Biochemist: The target is GlpR, a DNA-binding transcriptional repressor from Gammaproteobacteria.

Target sequence: MAHALLNHSNLRIVTNNLNVANTLMVKEDFRIILAGGELRSRDGGIIGEATLDFISQFRLDFGILGISGIDSDGSLLEFDYHEVRTKRAIIENSRHVMLVVDHSKFGRNAMVNMGSISMVDAVYTDAPPPVSVMQVLTDHHIQLELC

Starting minibinder: RRRRFRRREFRRFRRLSPRERRRLLRRFARELGLFDGPDPGEIPPSPEAAALRLLFLIELRADEVGLDGEVLVAVTDEGLADILRVFAALARED

Co-folded model of the target and the binder:
């Protein structure tokens, strides 16, 4: 059964990161669409206006995101403005947005405000969020899954 | 020759408890040879482990929202890394 799962052919993956593409290439049945643009050698990220325009051509079923920090009011924080722009493009073009974060991100500070956690449809994490964040998730009907 | 996975089979997994889901993911990881000895508590990182966790998450969510057919997903570098961290404990039994 597990080998059948890995050979599933119903999935197309869009990414703006060369390392993501390289990691997922082991799955021959994955159709990987690598967004073109300027390669940032430090982390394999592909950036620029053309990259954002390319992502925006898709009507994505799922956008799967991480984040650098989550403030007590539910603000999503990043260190890099280019990350914010990419994540916003994915959010705006995805039918269902999924945020995956481990517990260390709650209360972690960063410089750039991407927006409210209420922009996502579901949160997947390994520990219960702080009470203030839980309230935001509840108030906005954001699905929470404890893994 | 391997059989292709059908999404309908995965829907039954969505009705499982979190503990049962962790057992299933661990069983899949063992079947794929991602660890050979005693259960390590966590599935060791590898490209195959990342792909397995990503597929597990996507198929569960697709079934939950009623999506049949081909699925188009965007995933960021940080999102994939966090999948590996958040789902690390799925191999462990409580």
């Amino acid at each position: 059964m597990a080998h059948a799962l890995l050979n599933h052919s119903n999935l197309r993956i869009v990414t703006n990161n060369l390392n993501v593409a390289n990691t997922l290439m082991v799955k021959e049945d994955f159709r990987i669409i690598l967004a073109g643009g300027e390669l940032r050698s430090r982390d394999g990220g592909i950036i620029g206006e053309a990259t954002l325009d390319f992502i925006s051509q898709f009507r994505l079923d799922f956008g799967i995101l991480g984040i650098s920090g989550i403030d007590s009011d539910g603000s999503l924080l990043e260190f890099d403005y280019h990350e914010v722009r990419t994540k916003r493009a994915i959010i705006e073009n995805s039918r269902h947005v999924m945020l995956v974060v481990d517990h260390s991100k709650f209360g972690r500070n960063a410089m750039v405000n991407m927006g409210s956690i209420s922009m996502v449809d579901a949160v997947y994490t390994d520990a219960p969020p702080p009470v203030s964040v839980m309230q935001v998730l509840t108030d906005h009907h954001i699905q929470l899954e404890l893994c | 020759r391997r059989r292709r996975f059908r999404r309908r089979e995965f829907r039954r997994f969505r009705r499982l408890s979190p503990r049962e889901r962790r057992r299933l993911l661990r069983r899949f990881a063992r079947e794929l040879g991602l660890f050979d000895g005693p259960d390590p508590g966590e599935i060791p990182p590898s490209p195959e482990a990342a792909a397995l966790r990503l597929l597990f998450l996507i198929e569960l969510r697709a079934d939950e929202v009623g999506l049949d057919g081909e699925v188009l997903v965007a995933v960021t570098d940080e999102g994939l890394a966090d999948i590996l961290r958040v789902f690390a404990a799925l191999a462990r039994e409580d």

Structural biologist: Every structure and binding effect discussed here comes from computation, with nothing measured.

Biochemist: The first mutant is L57F. In the binder's third helix, L57 lies against target M98 and Y124. What happens?

Structural biologist: Predicted affinity is about level, so leucine stays. The ring keeps both neighbors and also reaches target I64 and V100, but the added contact brings no clear gain.

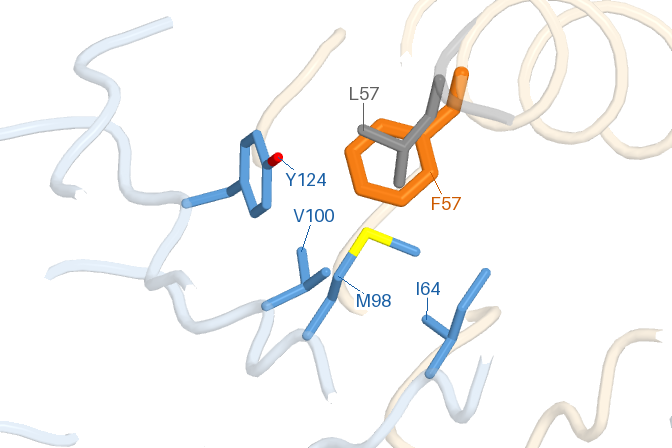
L57F beside target I64, M98, V100 and Y124, with the old side chain gray, the new one orange and target residues blue. Here and below, any dashes link polar atoms that lie close in one sampled model; only those that persist from model to model count as bonds in the text.

Biochemist: And V71P? This loop valine, just before the binder's strand, makes backbone hydrogen bonds with target N10 and R12 and touches L11, D61 and F62.

Structural biologist: Predicted affinity rises, making this the running best. Proline gives up the bond to target N10 but keeps the one to R12 and stays against L11 and F62. Its ring may stiffen the entry into the strand.

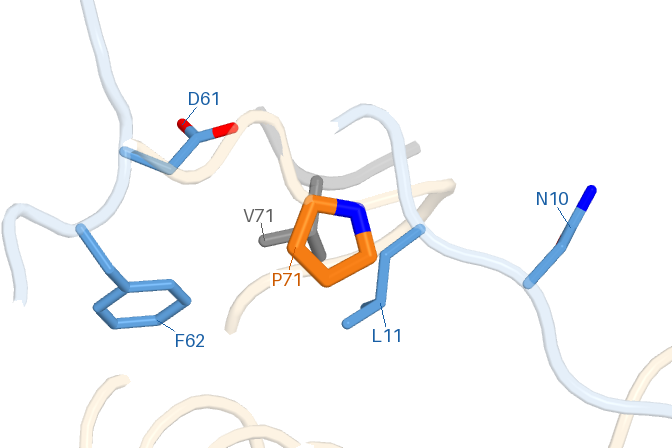
V71P with target N10, L11, D61 and F62.

Biochemist: What about E31R with D77E? E31, in the second helix, hydrogen-bonds to the backbone of target A2. D77, in the fourth, touches target N17.

Structural biologist: The ranking hardly moves, and neither is kept. Arginine loses that bond and only grazes target H3, while the longer glutamate adds target V20. A loss and a gain might cancel, or both might be minor.

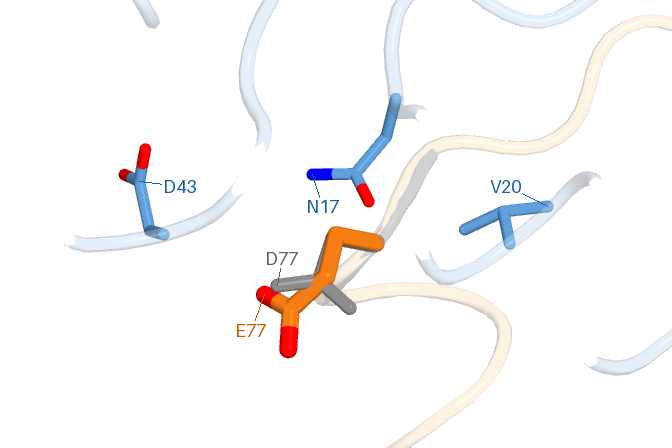
D77E with target N17, V20 and D43.

Biochemist: Next are R4F and R21P. R4, in the opening loop, has no lasting target contact, and R21, in the second helix, brushes target E145.

Structural biologist: Predicted affinity is essentially unchanged, so both arginines remain. Phenylalanine just skims target L5, and proline finds no consistent partner. Both positions seem peripheral.

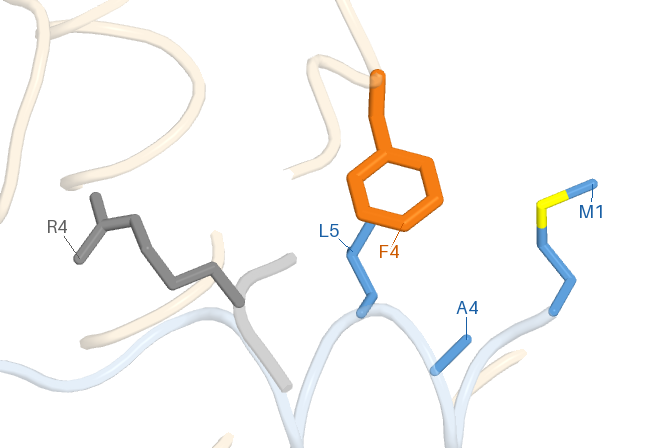
R4F near target M1, A4 and L5, with the old binder superimposed on the new pose.

Biochemist: How does I58H with F87M fare? I58, in the third helix, nestles among target L11, F62, I64 and M98. F87, in the fourth, meets target C147.

Structural biologist: Predicted affinity falls sharply, and the pair is dropped. The binder cannot be placed reliably, so there are no new contacts to read. A polar histidine in that greasy patch is my suspect, though F87M could contribute.

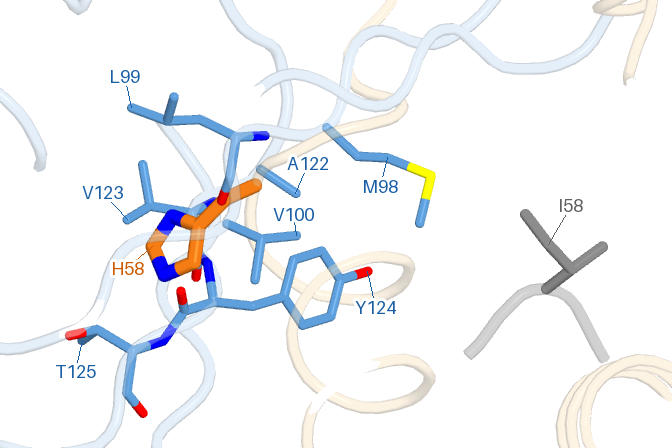
I58H superimposed on the earlier design's pose, with target M98, V100 and Y124 among the residues drawn.

Biochemist: Now R61A with L72W. R61, in the third helix, touches target F62 and M98 and hydrogen-bonds to Q143. L72, in the strand, contacts target R12, F58 and L60.

Structural biologist: This mutant underperforms in silico and is set aside. Alanine loses the bond to target Q143. Tryptophan preserves the strand's backbone bonds and adds target V14 and I33. Either the lost bond or the bulky ring could be responsible.

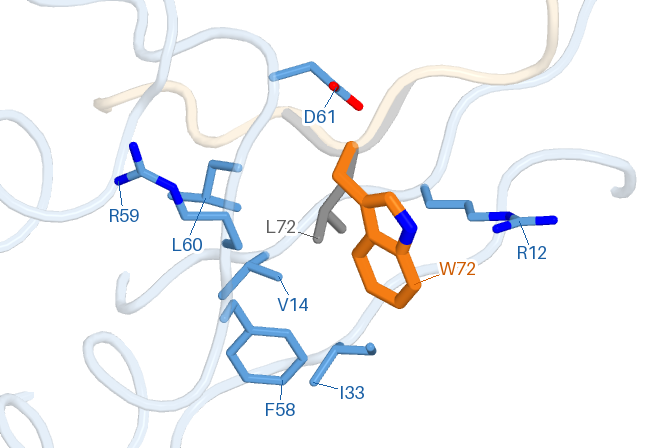
L72W with target R12, V14, I33 and F58 through D61.

Biochemist: Suppose D77E comes with E78D. Binder D77 touches target N17. Binder E78 hydrogen-bonds to target S68 and forms a salt bridge with K87, but lies near the target's own E78 and E83.

Structural biologist: Predicted affinity increases, and both enter the running best. E77 again reaches target V20. D78 keeps the salt bridge, bonds to the backbone of target G66, and is no longer close to target E83. The shorter acid may fit better with less repulsion, but neither mutation is tested alone.

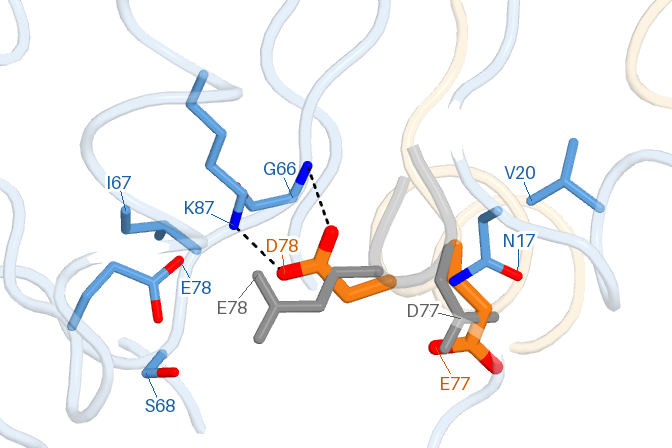
E78D and D77E with target N17, V20, G66, I67, S68, E78 and K87.

Biochemist: Then L55E with I83T? L55, in the third helix, contacts target L6, S9, L11 and F30. I83, in the fourth, rests on target V100.

Structural biologist: The calculation favors this pair, and it becomes the running best. Glutamate retains target L6, L11 and F30 and adds a salt bridge to K27, despite D29 nearby. Threonine only grazes target I64 and V100. The new charge pair plausibly helps, though the credit cannot be divided.

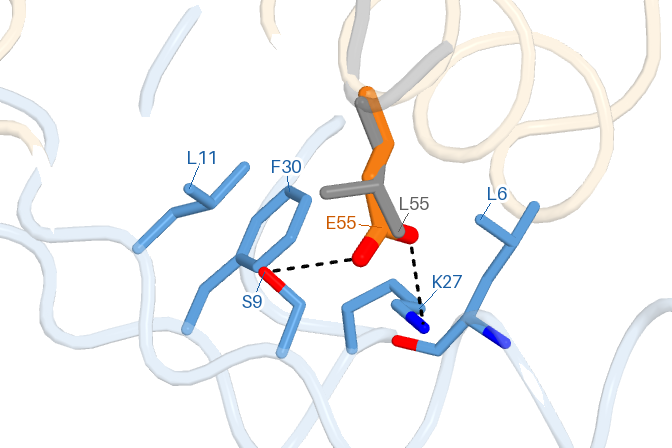
L55E with target L6, S9, L11, K27 and F30.

Biochemist: Consider V65W with G79A. V65, in the third helix, sits against target F62 and H96. G79, in the fourth, lightly brushes target I64, L65, G66 and V100.

Structural biologist: It ranks far lower, and neither is retained. Tryptophan has the same partners as valine, and alanine presses against target I64 and L65. Elsewhere, binder F13 and R21 lose target E145. The added bulk may shift the binder.

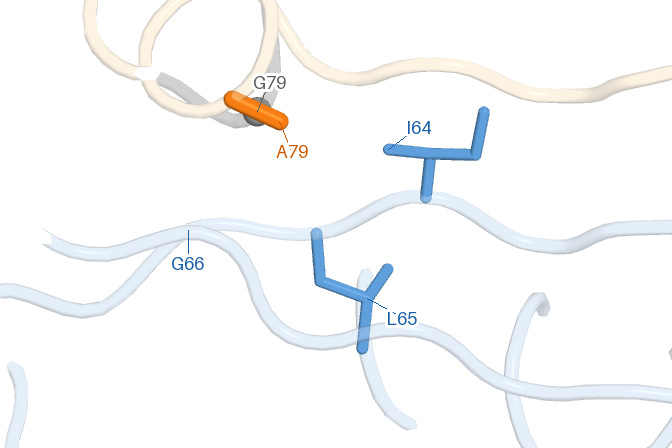
G79A with target I64, L65 and G66.

Biochemist: What if V65W accompanies L72E? The valine touches target F62 and H96, and the leucine touches target R12, F58 and L60.

Structural biologist: Predicted affinity decreases steeply, so the running best stands. Tryptophan spreads to target M98 and A122. Glutamate forms a salt bridge with target R12, but abandons F58 and L60 and sits near the acidic D61. That looks like a poor trade, although the tryptophan clouds the comparison.

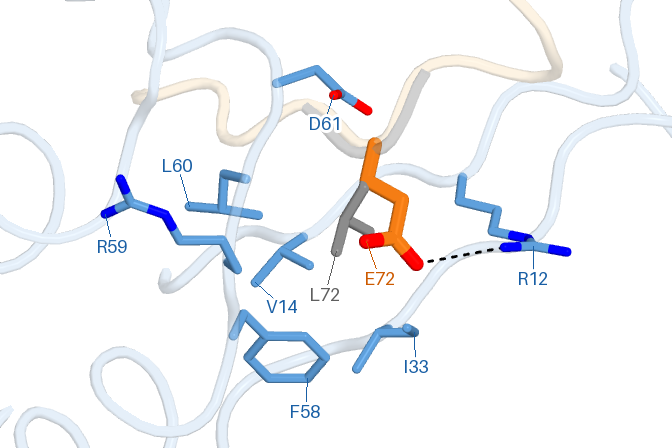
L72E with target R12, V14, I33 and F58 through D61.

Biochemist: And L72E with G79A, replacing that same leucine and the glycine that skims target I64 through G66?

Structural biologist: The pair ranks lower and is discarded. Glutamate again bridges to target R12 and leaves F58 and L60, while alanine meets target I64 and L65. The drop is smaller than when either accompanies V65W, which suggests that tryptophan is costly in this setting.

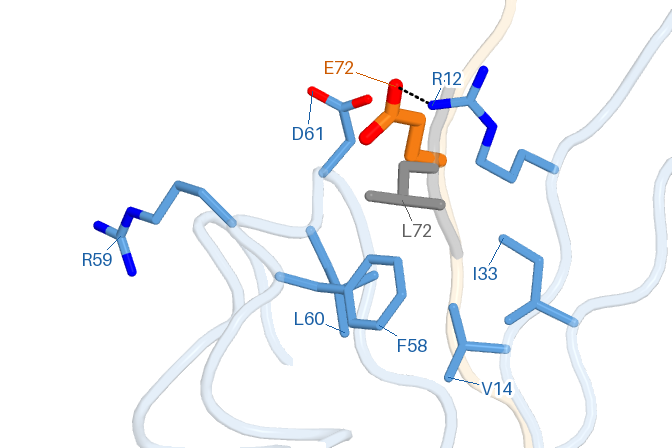
L72E, from the mutant also carrying G79A, with target R12, V14, I33 and F58 through D61.

Biochemist: Take V65W with L90Q. V65 has target F62 and H96 as neighbors, and L90, in the fourth helix, touches target C147.

Structural biologist: This is strongly disfavored by the calculation and goes no further. Both new residues keep those partners, but binder L57 loses target I64 and Y124. Crowding by tryptophan may displace the third helix, though glutamine could share the blame.

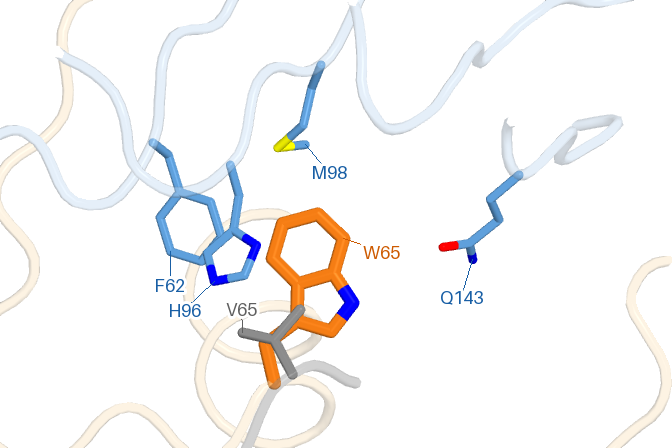
V65W with target F62, H96, M98 and Q143.

Biochemist: What does D82A do alone? This fourth-helix aspartate touches target V100 and V101 and forms a salt bridge with K105, close to the acidic D102.

Structural biologist: Predicted affinity holds roughly steady, and aspartate stays. Alanine keeps only target V100. An attraction and a repulsion disappear together, so they may have been offsetting each other.

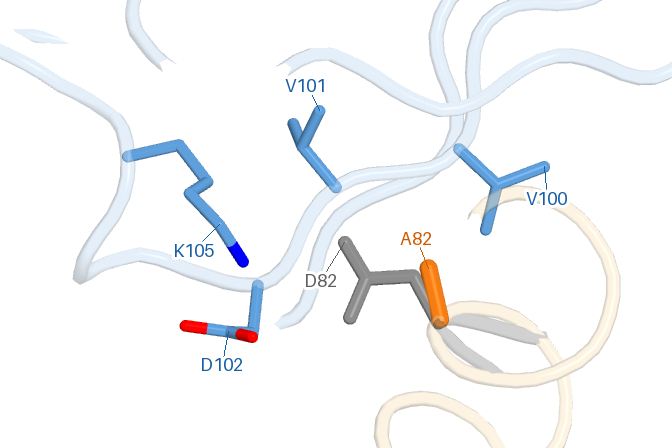
D82A with target V100, V101, D102 and K105.

Biochemist: How about I58N with A89F? I58 lies against target L11, F62 and I64, while A89, in the fourth helix, just reaches target D126.

Structural biologist: The mutant ranks much lower, with no dependable binding geometry, and is rejected. Both polar replacements at binder position 58 coincide with this result, suggesting a need for a hydrophobic side chain. Each comes with another mutation, however, so that remains an inference.

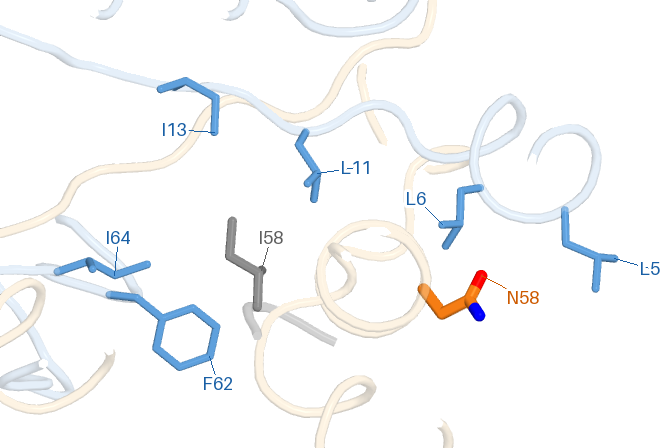
I58N superimposed on the earlier design's pose, with target L5, L6, L11, I13, F62 and I64.

Biochemist: Next, F13Y with D68E. F13, in the first helix, leans on target E145. D68, in a loop, has no persistent target partner.

Structural biologist: This pair outperforms the running best in silico and replaces it. Tyrosine keeps the contact and adds a hydrogen bond to target E145, while E68 stays free. The hydroxyl is the likelier explanation, though it is not isolated. Binder R21 loses its salt bridge to target E145, and binder R61 its bond to target Q143.

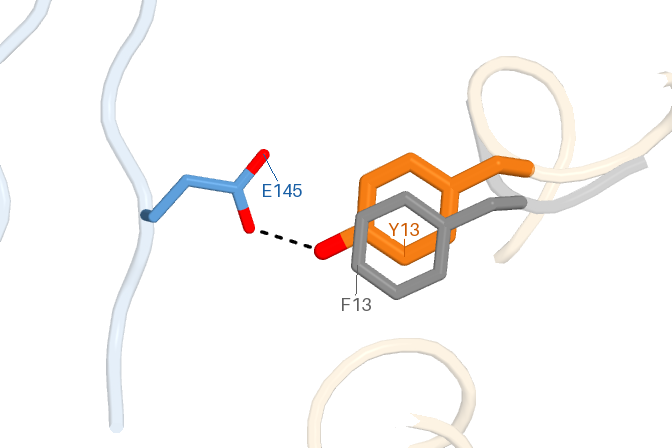
F13Y with target E145.

Biochemist: What about L90Q by itself, changing the leucine against target C147?

Structural biologist: Predicted affinity falls, so leucine remains. Glutamine still touches target C147, but binder Y13 loses its hold on target E145. A hydrophobic residue here may help seat the binder along the end of the target chain.

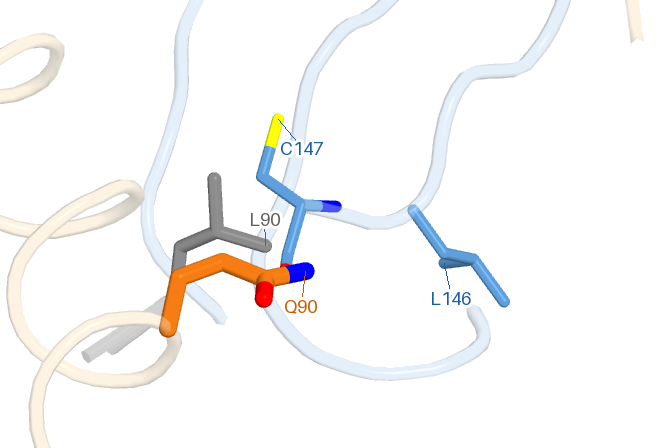
L90Q with target L146 and C147.

Biochemist: And R61A with V65W? In the running best, R61 touches target F62 and M98, and V65 touches target F62 and H96.

Structural biologist: The two designs rank about equally, so the running best stands. Alanine keeps arginine's neighbors, and tryptophan extends to target M98, D121 and A122. Binder positions 61 and 65 are one helical turn apart, so trimming the arginine may make room for the ring. The binder also now carries F13Y and D68E, which leaves that explanation uncertain.

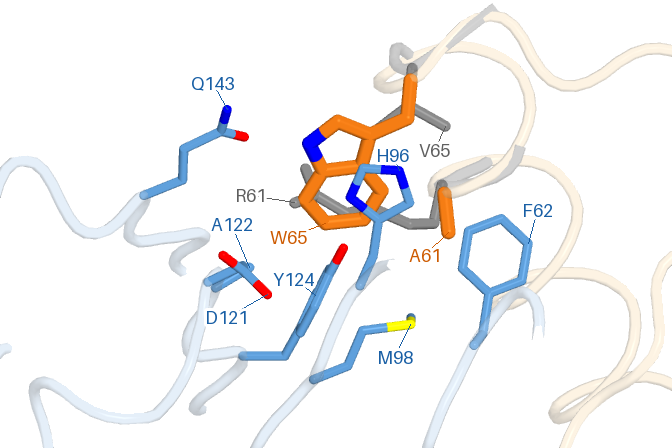
V65W and R61A with target F62, H96, M98, D121, A122, Y124 and Q143.

Biochemist: Which design is best overall?

Structural biologist: The one carrying F13Y, L55E, D68E, V71P, D77E, E78D and I83T. It ranks far above the start, with a confidently predicted interface.

Final sequence: RRRRFRRREFRRYRRLSPRERRRLLRRFARELGLFDGPDPGEIPPSPEAAALRLEFLIELRADEVGLEGEPLVAVTEDGLADTLRVFAALARED

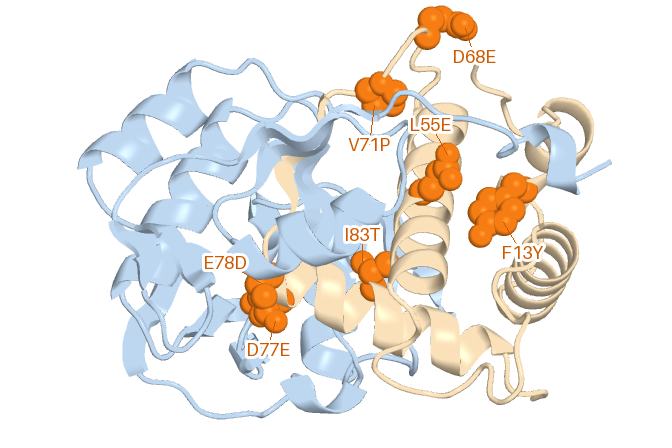
The final complex, with the target pale blue, the binder pale orange and side chains that differ from the start as orange spheres.

Biochemist: What does this target want from a binder?

Structural biologist: The predictions favor a strand, binder residues 71 to 76, whose backbone pairs with target R12 and V14 on one side and D61, F62 and I64 on the other. Proline suits its entry. They also favor hydrophobic side chains: binder I58 against target L11, F62 and I64, binder L72 against target F58 and L60, and binder L90 against target C147.

Around that core, the favored design has well-placed polar groups: binder E55 near target K27, binder D78 near target K87 and G66, and binder Y13 near target E145. Each arrives with a second mutation, so its individual value is inferred.

The calculations argue against glutamine at binder position 90 and, less directly, against polar residues at 58, glutamate or tryptophan at 72, and tryptophan at 65 while R61 remains. Extra contact alone, as with L57F, need not raise predicted affinity.